# Fitting a nanobody to a helix and its neighboring loops on dihydroorotate dehydrogenase

How does a binder grip a surface where nonpolar patches lie among amides and charges? This site on dihydroorotate dehydrogenase from Symbiobacteriaceae combines a helix bearing tryptophan, alanine, glutamines and basic side chains with loops that carry acidic ones. Covering its polar groups means stripping away their water, a cost that close fit, hydrogen bonds and salt bridges have to repay.

Target sequence: MVLVIGGDHLGSIDEHLRRLGYRSVKHVTGRSERRVEIPSGTELVVVLIDYVNHNLARWVKQQAKARGLPIIFSRRSWSSICASLRNCEDCPHRKGCLDSSAAS

Starting nanobody (VHH): QVQLVESGGGLVQPGGSLRLSCAASGFTFSTVAMNWYRQVPGQGLEWVTSINYEGTPYYADSVKGRFTVSRDNPKSTVSLQMNSLKPEDTGVYYCMAFIEGGEPRKHWGQGTQVTVSS

This is the structural model for those sequences.
């Protein structure tokens, strides 16, 4: 499962993540929340940096770090998420983003 | 050499309590986040709780309000107080240290058995 935090909606990002191999995508808007708990089955955390406040980003980062979970901070676009995955050696399913034809 | 040794498991009736302990050595305990996982028979490992180096705890929804994680940095020990135990809490409980820059980065204890049954 991948947890995506930020934004009111994911658009095509949900489908793109599922095509990479994530069985489920959980989306949390994070508009006014200071804390979001990362579910126990989470294998990747994606934070949409333009849509979360500093306190929430810190809370989520500290929680992921404690658990040794990979976390990426990205803009809300598939190309930005895929670029972040290419640079994330610990992120599962990143191989689909190493192929430039899959990044679009 | 990193070593983690869990203790305090046992057999308890539903509604009972247990306190698990994990003794750590071979690394600077005060700078490392500590974790509890459990292995339920026939299932994979399930994350239960974490405590970061500053003492901030995180809990799985299934244990929130019933379990309390704590750390004692002078003693290099992390503890798990388990209250209101249920049969679904039955499993082998593992302590895990996540050490950035290490290889491996996740270090596991050998586990302690918790059985909740009448």
């Amino acid at each position: 499962m991948v947890l995506v935090i930020g934004g009111d909606h994911l658009g095509s990002i949900d489908e793109h993540l599922r095509r990479l191999g994530y069985r489920s995508v959980k989306h949390v808007t994070g508009r006014s929340e200071r804390r979001v708990e990362i579910p126990s089955g989470t294998e990747l955390v994606v934070v949409l940096i333009d849509y979360v406040n500093h306190n929430l980003a810190r809370w989520v980062k500290q929680q992921a770090k404690a658990r040794g979970l990979p976390i990426i901070f990205s803009r809300r676009s598939w190309s930005s998420i895929c670029a972040s995955l290419r640079n994330c050696e610990d992120c599962p399913h990143r191989k689909g983003c190493l192929d430039s034809s899959a990044a679009s | 050499q990193v070593q983690l040794v869990e203790s305090g498991g046992g057999l308890v009736q539903p509604g009972g309590s247990l306190r698990l302990s994990c003794a750590a050595s071979g690394f600077t305990f005060s700078t490392v986040a500590m974790n509890w996982y459990r292995q339920v028979p026939g299932q994979g490992l399930e994350w239960v709780t974490s405590i970061n180096y500053e003492g901030t705890p995180y809990y799985a929804d299934s244990v929130k309000g019933r379990f309390t994680v704590s750390r004692d940095n002078p003693k290099s020990t992390v503890s798990l107080q388990m209250n209101s135990l249920k049969p679904e809490d039955t499993g082998v409980y593992y302590c895990m240290a996540f050490i950035e820059g290490g290889e491996p980065r996740k270090h596991w204890g050998q586990g302690t058995q918790v059985t909740v049954s009448s």

Residues are numbered sequentially along each chain, without an antibody numbering scheme. All structures and effects on binding here are computed, and none is measured.

In the starting model, the nanobody's CDR1 meets target A66 through A33 and N35, while CDR2 lays T56 and Y58 against the helix. In CDR3, F98 rests against target G68, and E100 and R105 form salt bridges with target K65 and D90, respectively. The framework contributes W47, beside target S40 and R67, and K64, paired with target E37.

Each candidate is built from the template, meaning the best design so far, and compared with it. All changes are in the nanobody, and target residues are labelled as such.

## N52M and F98W

Problem: What happens when methionine enters CDR2 through N52M while F98W enlarges a CDR3 ring?

Solution: Predicted affinity is far lower. In the template, N52 only grazes target Q62 and A66, and F98 lies against target G68. Glycine lets a ring approach the backbone closely, so tryptophan might be too bulky for that fit. The candidate cannot be placed reliably, however, and either change could be responsible.

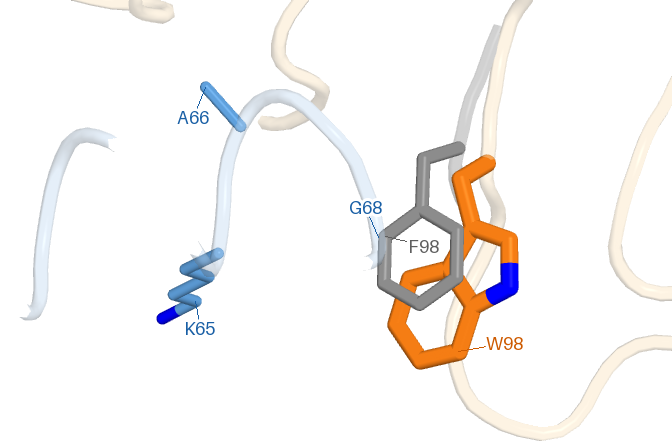
F98W laid onto the template's pose, with the old side chain gray, the new one orange, and target K65, A66 and G68 blue. Throughout, dashed lines are the polar contacts of just the one model drawn; the text follows the consensus of the predictions, so the two can differ.

## N52L, F98W and R105Q

Problem: How does F98W fare alongside N52L in CDR2 and R105Q in CDR3?

Solution: The result is a large predicted loss, with no dependable model of the complex. Leucine removes a polar amide near target Q62, and neutral glutamine cannot reproduce the salt bridge from R105 to target D90. Tryptophan may again sit poorly against target G68, but its effect is not isolated.

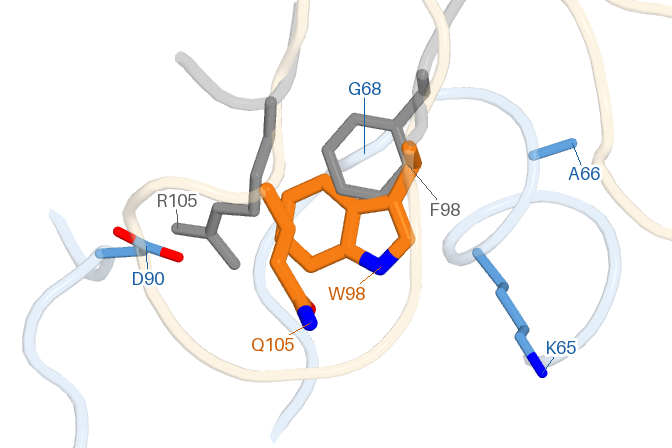
F98W and R105Q with target K65, A66, G68 and D90.

## P57H and Y58L

Problem: What follows from changing two CDR2 neighbors, P57H and Y58L?

Solution: The pair is predicted to weaken binding greatly. P57 only brushes target W59, whereas Y58 spreads across target W59, Q62, Q63 and A66. Leucine lacks that broad, flat face, and histidine frees a backbone that proline restrained. Either could explain why the candidate has no well-defined position on the target.

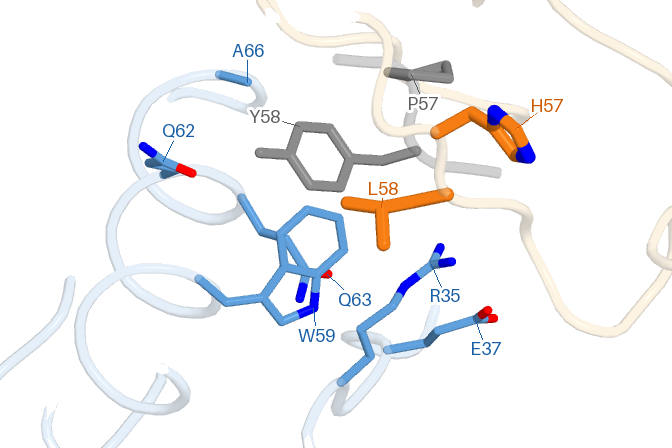
Y58L and P57H with target residues including W59, Q62, Q63 and A66.

## E103V

Problem: What does E103V do by replacing an acidic CDR3 side chain with a small branched one?

Solution: It is predicted to destabilize the complex severely, leaving the binding geometry uncertain. E103 has no lasting contact with the target, so the contacts do not explain this result.

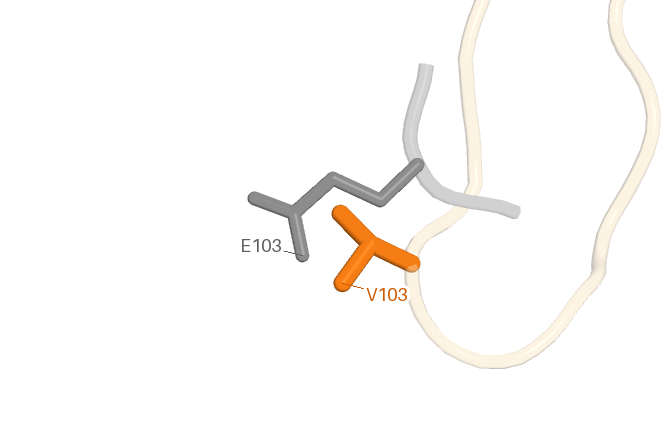
E103V laid onto the template's pose, with no target residue close enough to draw.

## R105L

Problem: Suppose the only change is R105L, in CDR3. Which way does the prediction move?

Solution: Predicted affinity is much lower, and no reliable arrangement emerges. The positive guanidinium of R105 pairs with the carboxylate of target D90. Leucine is shorter and offers neither charge nor side-chain hydrogen bonds, which suggests that this pairing helps anchor the loop.

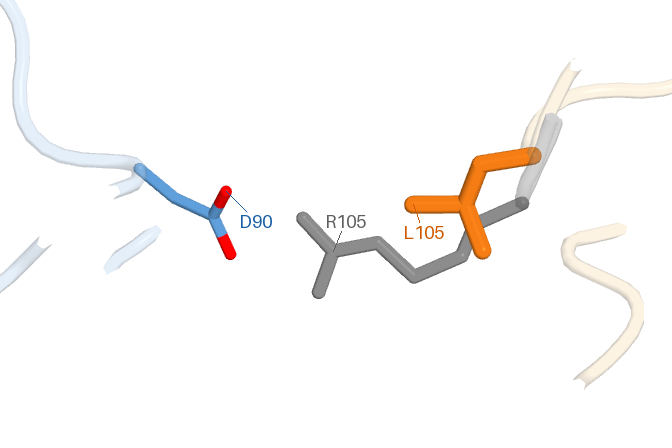
R105L laid onto the template's pose beside target D90.

## T56S and K106N

Problem: What comes of shortening two polar side chains, with T56S in CDR2 and K106N in CDR3?

Solution: A large predicted loss follows. T56 rests against target W59, and serine lacks the methyl group that may serve that contact. K106 lightly touches target R67 and G68, which asparagine might not reach. Without a trustworthy model or either change alone, both explanations remain tentative.

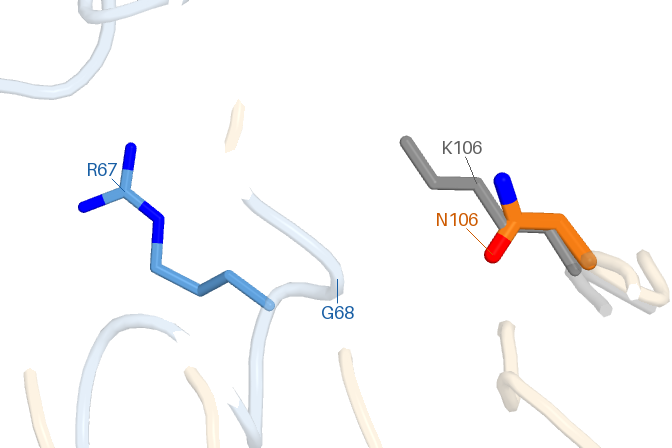
K106N laid onto the template's pose near target R67 and G68.

## S50G, Y58L and R105W

Problem: How does the complex respond to S50G and Y58L in CDR2, together with R105W in CDR3?

Solution: These changes are predicted to weaken binding sharply, and the new contacts cannot be assigned. S50 makes only glancing contact with target A66 and R67. The other changes remove both the ring against the target helix and the charge facing target D90, plausibly the greater costs. The starting design remains the template.

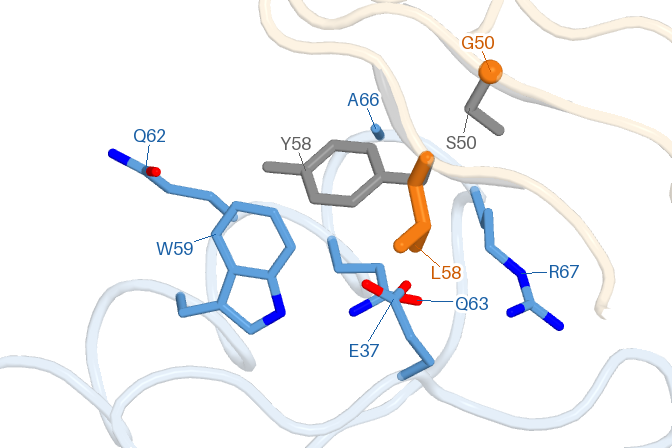
Y58L and S50G laid onto the template's pose, with target E37, W59, Q62, Q63, A66 and R67.

## A33P and P57T

Problem: What if CDR1 gains a proline through A33P while CDR2 gives one up through P57T?

Solution: Predicted affinity is higher. P33 sits against target A66 as alanine did, and T57 keeps the faint touch on target W59, while Y58 loses its contact with target A66. The contacts therefore offer no clear explanation. Proline might steady CDR1, or threonine might let CDR2 relax, but neither is tested alone. Both changes enter the template.

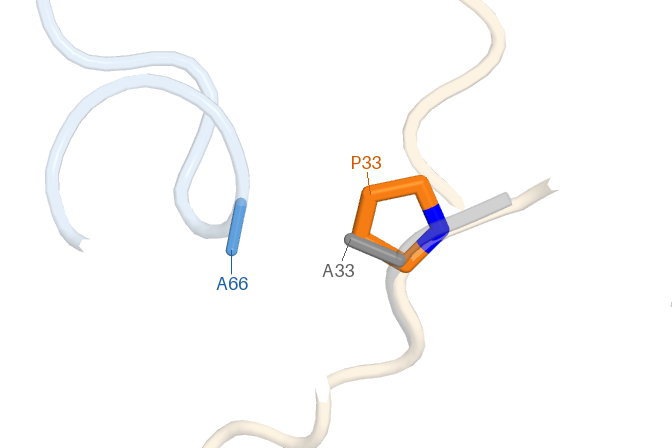
A33P beside target A66.

## N35S

Problem: What is the effect of N35S, which puts a smaller polar group in CDR1?

Solution: This is a predicted loss. Serine keeps the hydrogen bond that N35 makes to the backbone of target A66, and Y58 regains contact with that residue. However, framework W47 loses a backbone hydrogen bond to target S40 that is present in the template. The shorter side chain may keep its own bond by shifting how the nanobody sits.

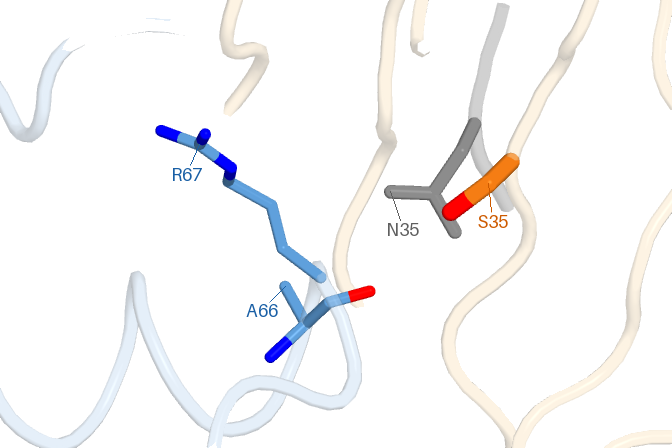
N35S with target A66 and R67.

## N35Q

Problem: And what of N35Q, which keeps the amide but extends it by one carbon?

Solution: Predicted affinity is far lower, with no settled placement on the target. Glutamine has the same hydrogen-bonding chemistry as N35, but the backbone of target A66 has little freedom to adjust. Taken with serine, this suggests that the length of the side chain matters.

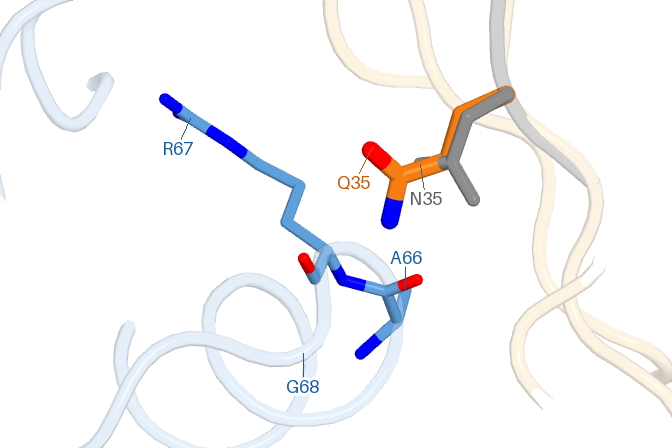
N35Q laid onto the template's pose near target A66, R67 and G68.

## V32A, Y58F and E103V

Problem: What results from one change in each CDR, namely V32A, Y58F and E103V?

Solution: Together they are predicted to stabilize the complex. The template's Y58 contacts target W59 and Q63, and F58, lacking the hydroxyl, also reaches target Q62. Framework K64 adds close packing against target E37, although T56 leaves target W59 and E100 loses its salt bridge to target K65.

Positions 32 and 103 make no steady target contact before or after, so a better-seated ring is a plausible but unproven cause. Notice that E103V, a large predicted loss alone in the starting design, is accommodated in this setting. All three changes are carried forward.

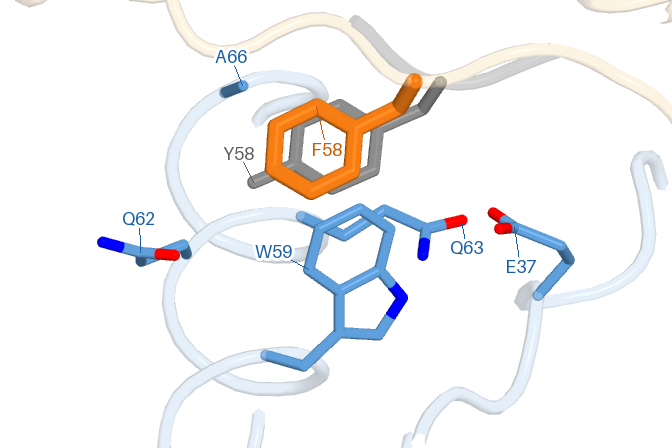
Y58F with target E37, W59, Q62, Q63 and A66.

## N52L, F58Y and R105W

Problem: What happens if F58Y restores the hydroxyl, accompanied by N52L in CDR2 and R105W in CDR3?

Solution: The predicted loss is large, and the bound geometry is unresolved. Tryptophan cannot supply the charge that R105 presents to target D90. Tyrosine alters the ring lying on target W59, Q62 and Q63, and leucine replaces an amide that skims target A66. The missing charge is a likely contributor, though the effects cannot be separated.

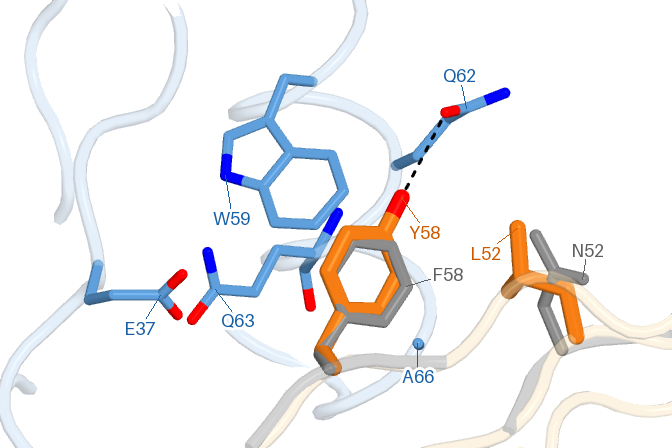
F58Y and N52L with target E37, W59, Q62, Q63 and A66.

## T31D

Problem: How does adding a negative charge to CDR1 through T31D affect the prediction?

Solution: Predicted affinity is essentially unchanged. Neither threonine nor aspartate holds a contact with the target, so the new charge probably stays in water. The template keeps T31.

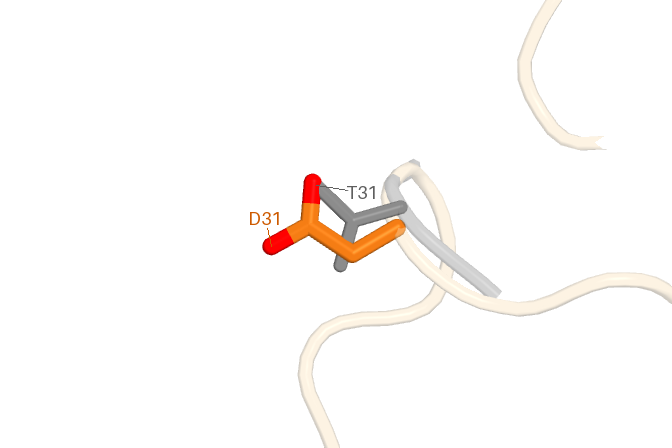
T31D, with no target residue near enough to be shown.

## F98G

Problem: What does removing a CDR3 side chain altogether, through F98G, do to the complex?

Solution: It is predicted to weaken binding. Glycine loses the contact that F98 makes with target G68, and the salt bridge between R105 and target D90 disappears too. The ring may thus both cover the target backbone and help hold CDR3 where arginine can reach its partner.

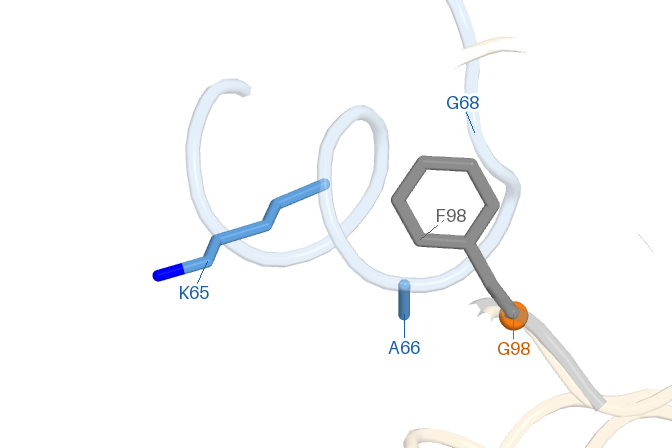
F98G with target K65, A66 and G68.

## N35Y, N52L and T57V

Problem: What comes of making three polar positions more hydrophobic, with N35Y in CDR1 and N52L and T57V in CDR2?

Solution: The combination is predicted to destabilize the complex greatly, and it yields no credible placement. N52 and T57 make only marginal contacts, with target A66 and W59 respectively. N35 bonds to the backbone of target A66, where a bulky tyrosine probably fits poorly, although the other changes may share the cost.

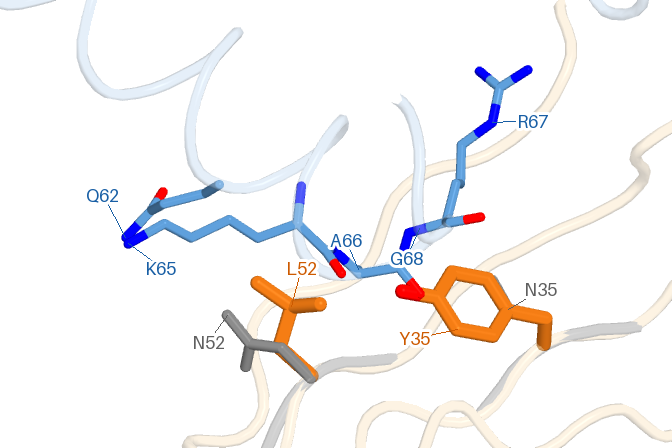
N35Y and N52L laid onto the template's pose, with target Q62, K65, A66, R67 and G68.

## F58Y and R105K

Problem: How do two conservative changes fare, F58Y in CDR2 and R105K in CDR3?

Solution: Predicted affinity is lower. Lysine preserves the salt bridge to target D90. Tyrosine keeps target W59 and Q63 but loses target Q62, and K64 no longer nestles against target E37. This reverses contacts gained when F58 arrived, supporting a preference for phenylalanine, though lysine may also be an imperfect substitute for arginine.

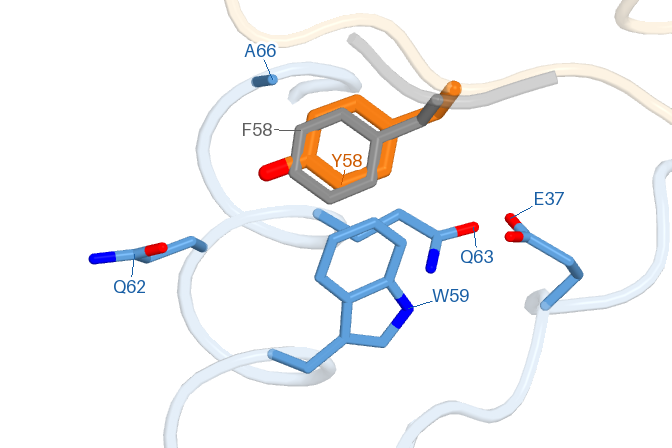
F58Y with target E37, W59, Q62, Q63 and A66.

## F29L and K106I

Problem: What is the effect of two aliphatic replacements, F29L in CDR1 and K106I in CDR3?

Solution: They bring a large predicted loss and leave the nanobody's position in doubt. In this template K106 lies against target G68, a contact that shorter, branched isoleucine may not reproduce. F29 has no stable target contact, but a phenylalanine here often supports the CDR1 fold, so an indirect effect is also possible.

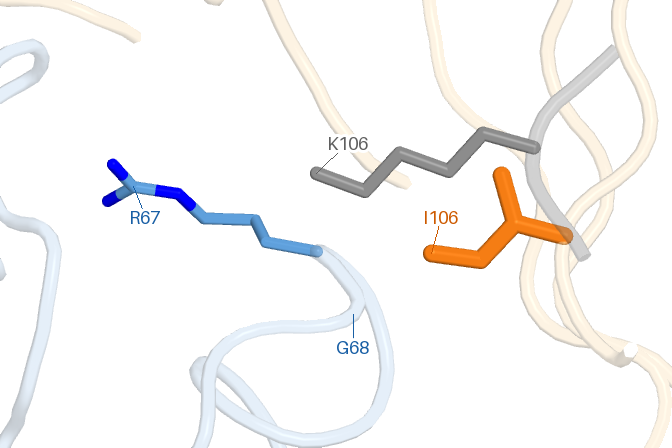
K106I with target R67 and G68.

## Y53T

Problem: What happens when Y53T trades a CDR2 ring for a small polar side chain?

Solution: The change is predicted to strengthen binding, and it joins the template. Neither residue maintains contact with the target, so the contacts leave the gain unexplained. An effect on the shape of CDR2 is one possibility.

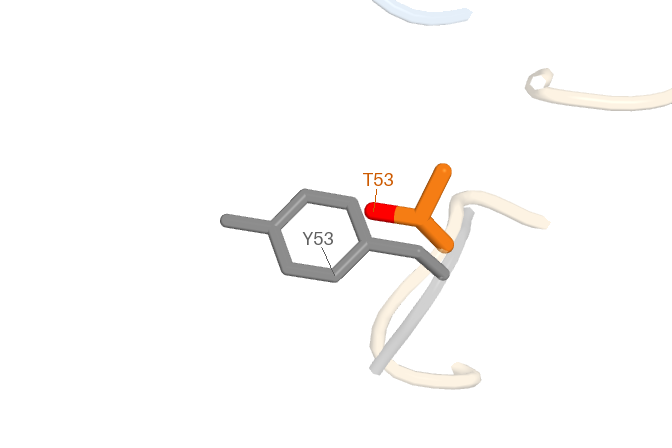
Y53T, with no target residue within drawing range.

## N35K

Problem: What does N35K do by placing a long, positive side chain in CDR1?

Solution: Predicted affinity is much lower, and the complex cannot be modelled with confidence. Lysine can donate hydrogen bonds, but it probably overshoots the backbone of target A66 that N35 reaches. It may also bring unwelcome charge near target K65 and R67. The template retains N35.

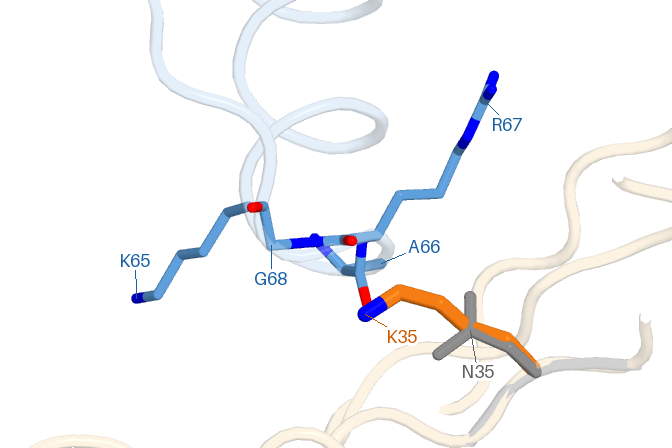
N35K laid onto the template's pose near target K65, A66, R67 and G68.

## The resulting design and what the target favors

The best design is the Y53T candidate, which carries V32A, A33P, Y53T, P57T, Y58F and E103V. Its predicted affinity is far higher than that of the starting nanobody, and its interface is modelled with confidence.

Final sequence: QVQLVESGGGLVQPGGSLRLSCAASGFTFSTAPMNWYRQVPGQGLEWVTSINTEGTTFYADSVKGRFTVSRDNPKSTVSLQMNSLKPEDTGVYYCMAFIEGGVPRKHWGQGTQVTVSS

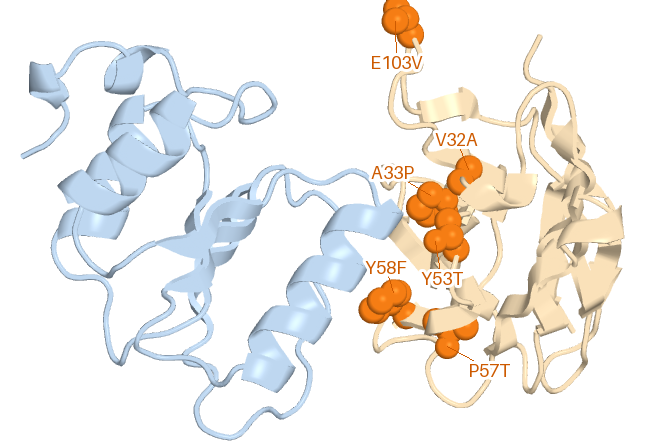
The whole final complex, with the target pale blue, the nanobody pale orange, and side chains that differ from the start as orange spheres.

Along the helix, the predictions favor an aromatic ring at nanobody position 58, preferably phenylalanine, against target W59, Q62 and Q63. At target A66 they favor a compact residue at position 33, proline in the best design, and asparagine at 35 to bond with the backbone. Serine, glutamine and lysine at 35 each lower predicted affinity.

At the target's loops, the predictions favor F98 against target G68 and a positive side chain at 105, with arginine the best supported, facing target D90. K106 also meets target G68. The framework completes the modelled interface, with K64 pairing with target E37 and W47 engaging target S40 and R67, although neither position is varied here.

The predictions argue against resizing N35, stripping the ring from 98 or removing the charge at 105. Leucine at 58, tryptophan at 98, hydrophobic residues at 52 and replacements for K106 also warrant caution, though their predicted losses all come in combination with other changes. Positions without steady target contacts, such as 53 and 103, can still shift predicted affinity, so each needs to be judged within the design that carries it.